Reading an arginine-rich epitope, one swap at a time

An exposed arginine sits at the heart of this site, on a helix that carries two more arginines close by, so any binder that lands here must deal with a dense patch of positive charge. The target is a cysteine methyltransferase from a Rhodospirillaceae bacterium, and the binder is an antibody Fv with a heavy chain (HC) and a light chain (LC). Everything below, structures and outcomes alike, comes from a structural model: the effects are plausible predictions, and none has been measured.

Target sequence: MAASEATAEKTPSRALEARIHQVTRQIPVGQVATYGQIALVAGSNTARRVGRAMAMLPMGSDVPWHRVINSQGKIAIRRDGGPNPEQTRRLRDEGVRLDRQGRVDLQAVAWPGPSLQWLEANGYDIEDLILRSQRKGRKGAWVNWKL

Starting Fv, heavy chain then light chain: VH: DVQLQESGPSLVKPSQTLSLTCSVTGDSISGFEWSWIRKFPGNRLEYMGYVLFDVLKHYNPSLKSRISITRDTSKNQYYLDLNSVTTEDTATYYCANFGLEYWGQGTLVTVSA VL: DIVLTQSPATLSVTPGNSVSLSCRASQSIGDELHWYQQKSHESPRLLIKYDSERASGIPSRFRGRGRGTRFRLSINSVETEDFGMYFCQQENDDLLTFGGGTKLEIK

Co-folded model of the target and the binder:
Amino acid sequence: MAASEATAEKTPSRALEARIHQVTRQIPVGQVATYGQIALVAGSNTARRVGRAMAMLPMGSDVPWHRVINSQGKIAIRRDGGPNPEQTRRLRDEGVRLDRQGRVDLQAVAWPGPSLQWLEANGYDIEDLILRSQRKGRKGAWVNWKL
Amino acid sequence: DVQLQESGPSLVKPSQTLSLTCSVTGDSISGFEWSWIRKFPGNRLEYMGYVLFDVLKHYNPSLKSRISITRDTSKNQYYLDLNSVTTEDTATYYCANFGLEYWGQGTLVTVSA
Amino acid sequence: DIVLTQSPATLSVTPGNSVSLSCRASQSIGDELHWYQQKSHESPRLLIKYDSERASGIPSRFRGRGRGTRFRLSINSVETEDFGMYFCQQENDDLLTFGGGTKLEIK
């Protein structure tokens, strides 16, 4: 128990944002991930930090924020209460179907998470990640390791 | 320049629902996060909950199912409903936006028979 | 819940002198600690975010330092407008919590 928790200190907030972006870029065209899933992989304790990282992206960013949705399959809601039209457009261009409420079929398009090979190549601690994923509840913070 | 202001009753009877409104003005910020915080007598601050993008939310477990944070998309207003209040819910209530960077001025709510 | 313990509860200082306020977390929270000032009859004002980043418009005499479980807010050359309550707040968990506060008062 002790050593990995002591040495697995929190990623600094500046570096955490970069990891959130890095993980988000791995979501393939036509697939989606939840805020909780990105948080788990990037090392954020909360989906809130991922949501903020997406909200604070500069205009014209190439981070595929549109592929990030909530655990119920819903896209972000703009201030007027309707589904975000830019997110809707981008998802549809990638072949992702949305209903009128801005909900996708997660079973059809959910990204299983980055490969273990990619995680290892990019310096992620696989044992720590697996341990953390086993402790998390199912509120959209899970990764499917196909081994 | 964003400004937030709480409004609602200053006195609520026990067992009733406390309902507060946060009105937001200003046009230079895209705040998608709505938070409610309260300050009890004795200077203890308690975070009540947040909603982000209307699709990510978390309520303080100590408030259980008594709390609801919602908004009216046509009025740029955000709401707090706290059910079944007791005198222990007497506090100054604040709304906050964009994380906790923008706070309203606070409104004192007294719960008393 | 992550408990934040602030000390001292009250700190008396003569304007012009410097002070340091302490906040201790019950578990490691990395750098996800923020500081607020609340003067009488005002709402809280964000001073420092993420341990050491000053919020917009905050004078350079306010400085945050810490990591993990131990955090400090320093105020160099305290000015009369600085008297009031200071709170730390953590964002490491979905349930945000505040410290009990330190009252900064004139000596």

Residues are numbered sequentially along each chain as shown. The central arginine is the target's R48, with R49 and R52 beside it. In the starting model, HC E33 and LC E91 both form salt bridges with R48 and R52, while LC E32 pairs with R49. Around this charged core, HC L52, F53 and L56 lie against G51, A55, A76, Y35 and A47. At one edge, LC D31 hydrogen-bonds to S13. At another, HC R71 and T73 reach the backbone of the loop from R78 to D80. This design is the first baseline, and each trial is judged against the baseline of its moment.

Trial 1 is a double swap, HC F32→Y + LC D31→E. Think of the pair as a predicted downgrade to binding. HC residue 32 shifts from brushing I77 and R79 to resting on R78. LC D31 touches P12 and S13 and hydrogen-bonds to S13, but E31 keeps only P12. The longer acid probably places its charge less well for S13, though the two swaps are not separated here. The baseline stays.

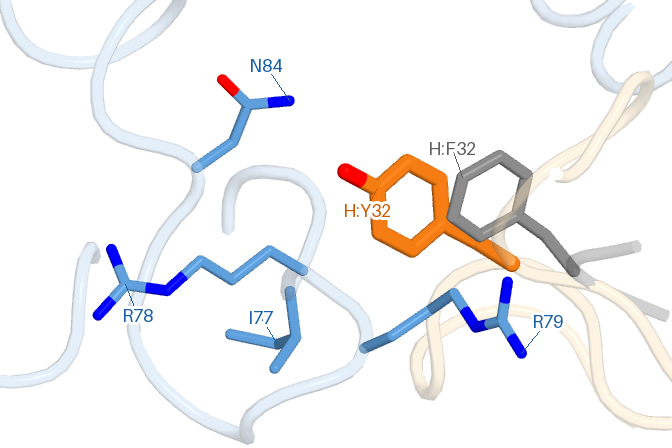
HC F32→Y beside target residues I77, R78, R79 and N84, with the old side chain in gray, the new one in orange and the target in blue. In every panel, a dashed line is a polar contact in that particular model; a bond that most other predictions lack is treated as absent in the text.

Trial 2 is HC E33→Y, in the first heavy-chain loop. On the matter of E33→Y, predicted binding suffers badly. E33 holds salt bridges with R48 and R52, and the model finds no dependable placement for Y33. A likely reason is charge: tyrosine is neutral and cannot replace the acid between two arginines. The baseline stays.

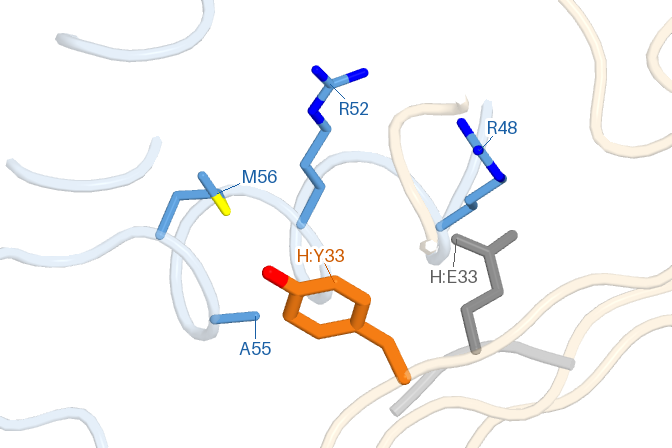
HC E33→Y and the target residues around it, R48, R52, A55 and M56.

Trial 3 is HC Y50→N. The variant's affinity for the target is estimated to be close to that of the baseline. Y50 lies against R48, whereas the smaller N50 only grazes it, and LC L96 loses its own contact with R48. The contacts alone would suggest a loss, so they don't explain the near tie. The baseline is kept.

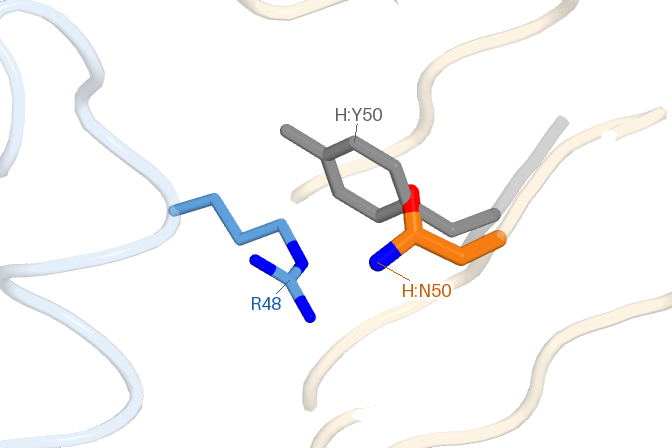
HC Y50→N next to the target's R48.

Trial 4 pairs HC I29→V + LC Y50→I. Think of the combination as a predicted downgrade to binding. HC residue 29 has little to lose, since I29 merely brushes R79 and V29 touches nothing steadily. LC Y50 covers S13 and R49, while I50 reaches only the fringe of T11. Losing the aromatic ring's contact with R49 may matter, but the pairing leaves the blame unassigned. The baseline stays.

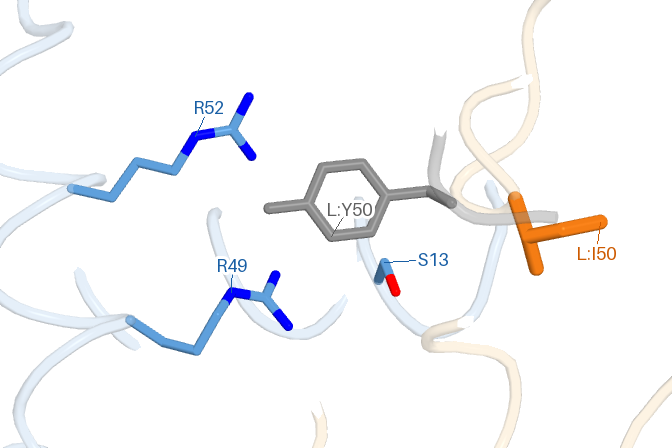
LC Y50→I with target residues S13, R49 and R52.

Trial 5 is HC L52→K, in the second heavy-chain loop. On the matter of L52→K, predicted binding suffers. L52 sits against G51, but K52 only skims G51 and A55, and the whole binder shifts in the model. HC F53 loses its contact with A76 and its backbone hydrogen bond with I77, and HC D54 lets go of I77. A positive charge so near R48 and R52 is probably repelled. The baseline stays.

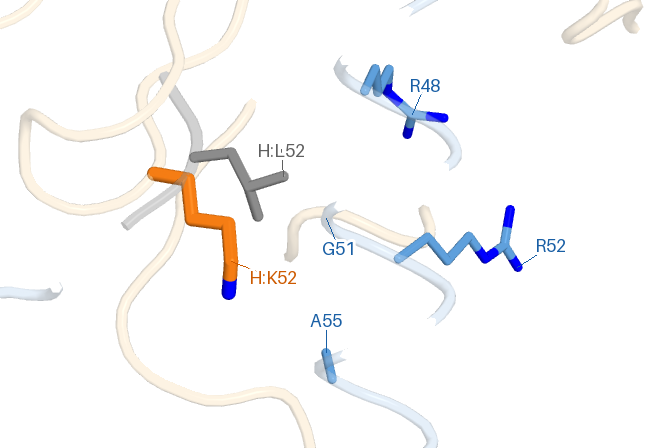
HC L52→K among target residues R48, G51, R52 and A55.

Trial 6 is LC E32→W. The variant's affinity for the target is estimated to be close to that of the baseline. The salt bridge between E32 and R49 disappears, but W32 spreads over S13, L16 and R49. The broad aromatic surface probably makes up for the lost charge pair. Nearby, LC Y50 gives up its contact with R49. The baseline is kept.

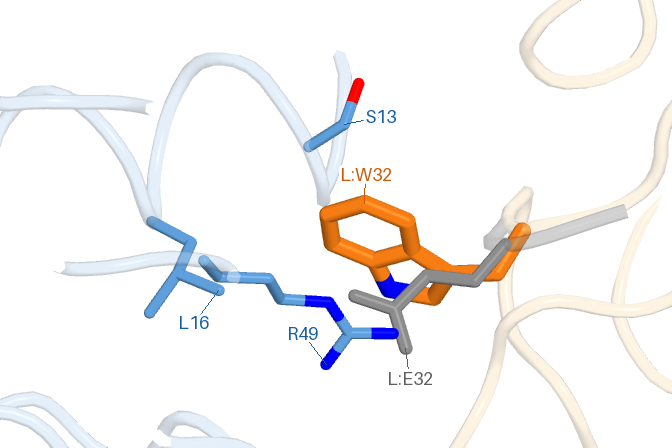
LC E32→W with target residues S13, L16 and R49.

Trial 7 is HC L56→Y. Think of L56→Y as a predicted downgrade to binding. Both side chains lie against Y35 and A47, so the change shows up next door: HC F53 loses its backbone hydrogen bond with I77, HC V55 loses its backbone hydrogen bond to N70, and HC T73 drops its contact with D80. The larger, more polar tyrosine may fit less comfortably than leucine and disturb its neighbors. The baseline stays.

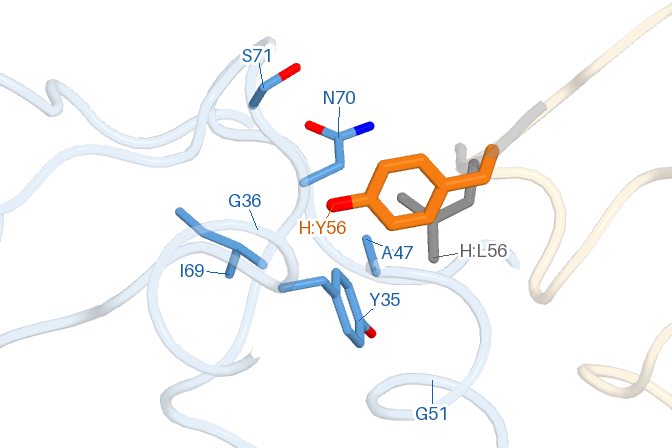
HC L56→Y near target residues Y35, G36, A47, G51, I69, N70 and S71.

Trial 8 is a light-chain pair, LC G30→S + LC N92→Y. On the matter of this pair, predicted binding improves. S30 just brushes P12, where G30 touches nothing steadily. N92 hydrogen-bonds to N45 through both its backbone and its side chain; Y92 keeps the backbone bond and lays its ring against N45. That extra surface may help, but the two swaps are never tested apart. Both are carried forward into a new baseline.

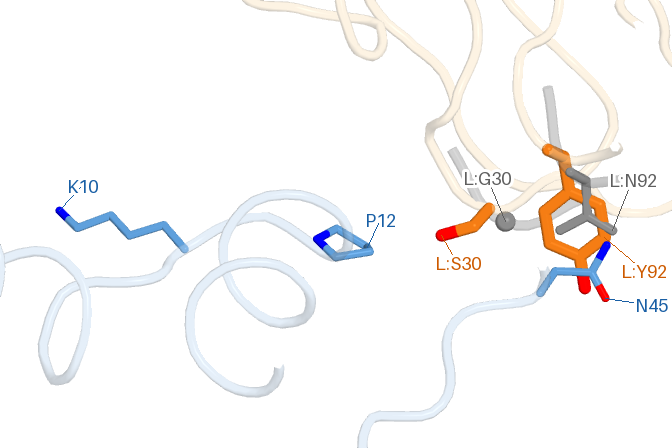
LC G30→S and LC N92→Y with target residues K10, P12 and N45.

Trial 9 is HC I29→R, made on that new baseline. The variant's affinity for the target is estimated to be higher than that of the baseline. I29 has no steady contact here, while R29 lightly touches A55, M56 and L57. HC E33 gains a salt bridge with R52, but LC E32 loses its bridge to R49 and HC T73 loses its contacts with R79. With gains and losses so mixed, the contacts don't clearly explain the improvement. The swap is carried forward, and the baseline now holds HC R29, LC S30 and LC Y92.

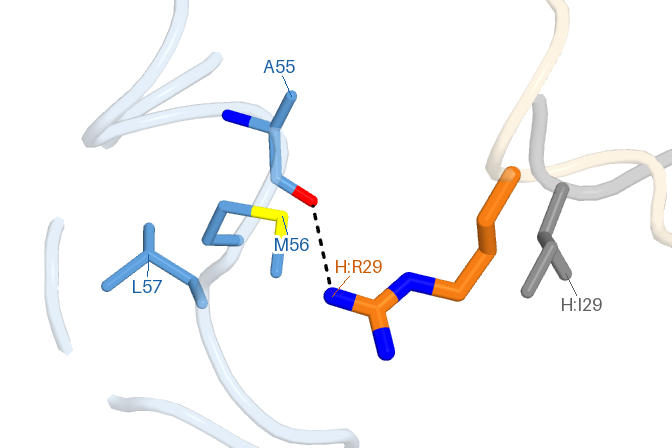
HC I29→R beside target residues A55, M56 and L57.

Trial 10 joins HC S28→G + LC L96→F. Think of the pair as a neutral edit for binding, as far as the model can predict. HC residue 28 only brushes R79 before and after. LC L96 skims R48, and F96 sits firmly against it, but LC Y50 loses its hydrogen bond to R52. That loss may offset the new aromatic contact. The baseline is kept.

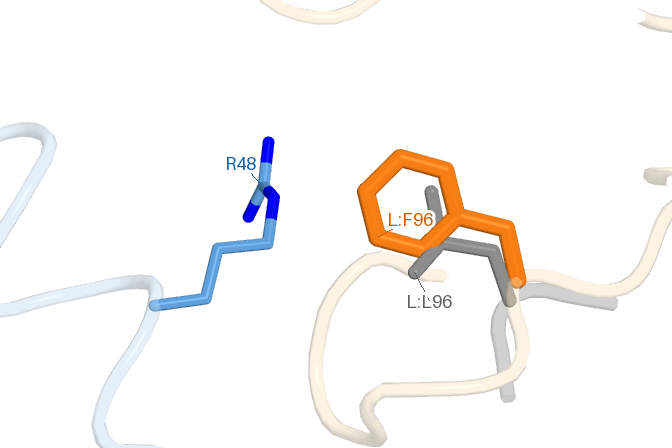
LC L96→F against the target's R48.

Trial 11 is LC L96→Y alone. On the matter of L96→Y, predicted binding is essentially unaffected. Y96 settles against R48, and HC Y47 gains a hydrogen bond to the same arginine, yet LC E91 loses its salt bridge with R48. New contacts with R48 seem to be traded for an old one. The baseline is kept.

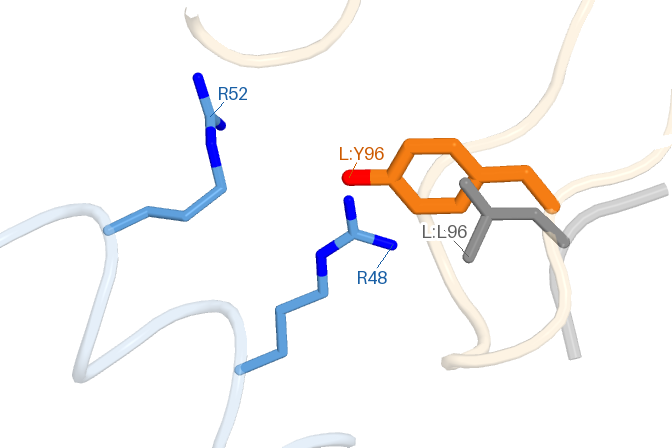
LC L96→Y with target residues R48 and R52.

Trial 12 combines HC R29→S + HC L56→Y. The variant's affinity for the target is estimated to be lower than that of the baseline. S29 loses the light touch on A55, M56 and L57, and Y56 moves off Y35 and A47 to rest on N70. HC E33 also loses its salt bridge with R52, which probably costs binding at so charged a site. The model doesn't show which swap is responsible. The baseline stays.

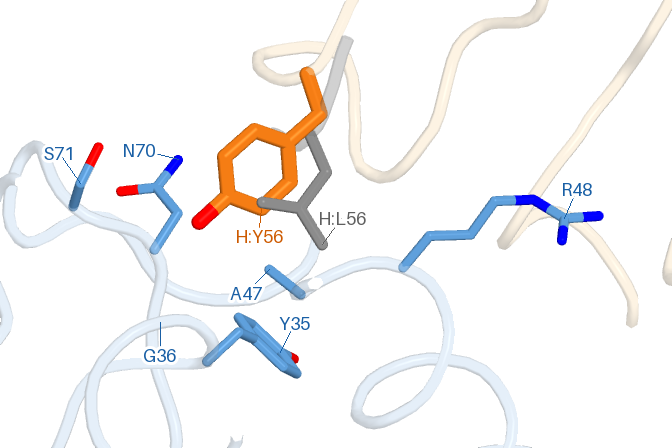
HC L56→Y among target residues Y35, G36, A47, R48, N70 and S71.

Trial 13 is HC F53→N. Think of F53→N as a neutral edit for binding, again by prediction. The ring of F53 covers G51, A55 and A76, and the small, polar N53 gives up all of that. What remains is the backbone hydrogen bond with I77, which may help hold this loop in place. The baseline is kept.

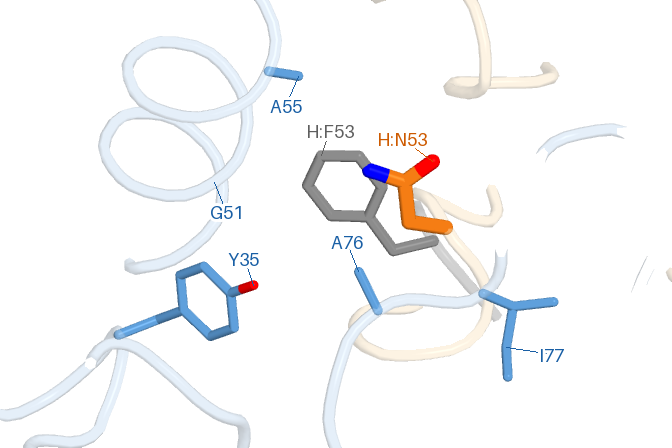
HC F53→N with target residues Y35, G51, A55, A76 and I77.

Trial 14 pairs HC Y50→Q + HC G99→Y. On the matter of this pair, predicted binding suffers. The new side chains look busy: Q50 hydrogen-bonds to R48, and Y99 lies on R52 and M56 and hydrogen-bonds to the backbone of R52. But HC E33 loses its salt bridges with both R48 and R52, and neutral polar contacts probably don't repay that loss of charge pairing. The baseline stays.

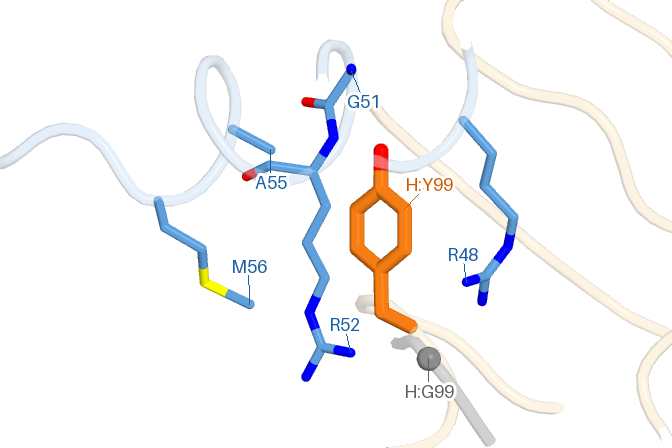
HC G99→Y near target residues R48, G51, R52, A55 and M56.

Trial 15 pairs HC L56→W + LC L96→Y. The variant's affinity for the target is estimated to be far lower than that of the baseline. W56 still lies on Y35 and A47, and Y96 binds R48, but HC L52 loses G51, HC F53 loses its backbone bond with I77, and HC V55 loses its own to N70. Since L96→Y alone is near neutral on this same baseline, suspicion falls on the bulky W56, or on the combination. The baseline stays.

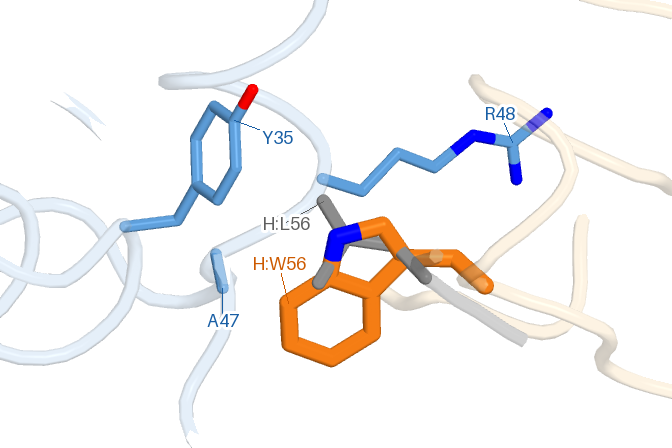
HC L56→W with target residues Y35, A47 and R48.

Trial 16 pairs LC D31→N + LC S52→L. Think of the pair as a predicted downgrade to binding. N31 keeps P12 but loses D31's contact and hydrogen bonds with S13, while L52 only grazes P12. LC E32 regains its salt bridge with R49, evidently not enough to compensate. The loss of the acid's charge is a likely factor, though the swaps are not separated. The baseline stays.

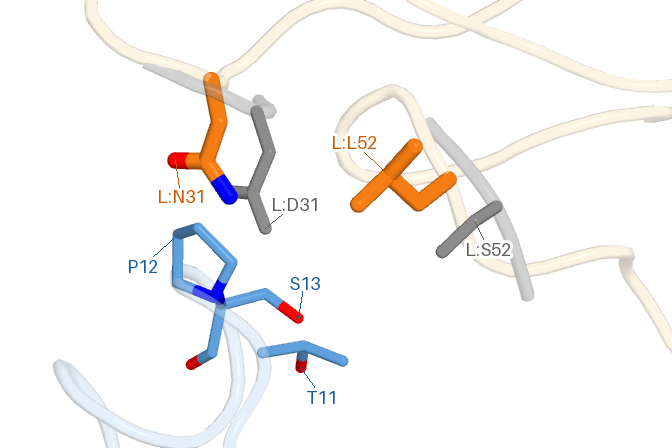
LC D31→N and LC S52→L with target residues T11, P12 and S13.

The best design is therefore the one reached in trial 9, the starting Fv with HC I29→R, LC G30→S and LC N92→Y. Its affinity is predicted to be far higher than that of the start.

Final Fv, heavy chain then light chain: VH: DVQLQESGPSLVKPSQTLSLTCSVTGDSRSGFEWSWIRKFPGNRLEYMGYVLFDVLKHYNPSLKSRISITRDTSKNQYYLDLNSVTTEDTATYYCANFGLEYWGQGTLVTVSA VL: DIVLTQSPATLSVTPGNSVSLSCRASQSISDELHWYQQKSHESPRLLIKYDSERASGIPSRFRGRGRGTRFRLSINSVETEDFGMYFCQQEYDDLLTFGGGTKLEIK

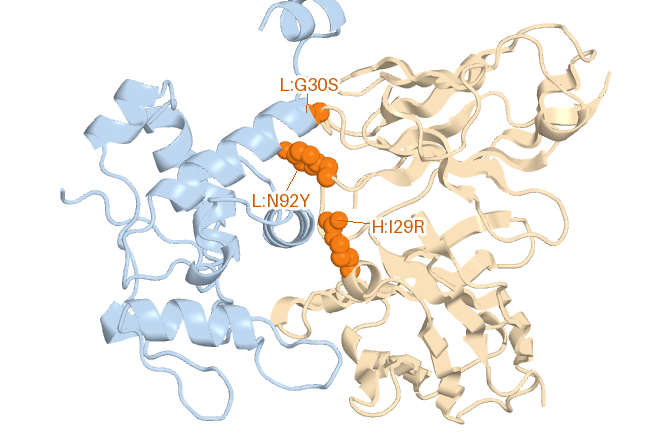
The whole final complex, with the target in pale blue, the binder in pale orange and the side chains that differ from the start as orange spheres.

What does this target want from a binder? Above all, the predictions favor acid facing the arginines. HC E33 is the clearest case, with a large predicted loss when it becomes tyrosine. LC E91 meets the same arginines but is never swapped, so its worth is untested. LC E32 is less demanding, since tryptophan serves about as well. At LC 31, the predictions favor the short acid D31 beside S13; both alternatives do worse, though each arrives with a second swap.

Next comes a modest greasy contact. HC L56 is best left as leucine: tyrosine alone is predicted to weaken binding, and larger aromatic residues also appear in two losing pairs. HC 52 favors leucine over lysine, whose positive charge suits the arginines poorly. HC 53 is more forgiving, as asparagine keeps the backbone bond to I77. LC 96 accepts leucine, tyrosine or, in a pair, phenylalanine. HC Y50 tolerates asparagine, while glutamine has been tried only in a losing pair.

At the rim, the predictions favor arginine at HC 29, for reasons the contacts leave open, and serine at LC 30 together with tyrosine at LC 92, whose separate shares are unknown. Avoid giving up the acid at HC 33, placing lysine at HC 52 or crowding HC 56, and be wary of any new contact that costs E33 its salt bridges.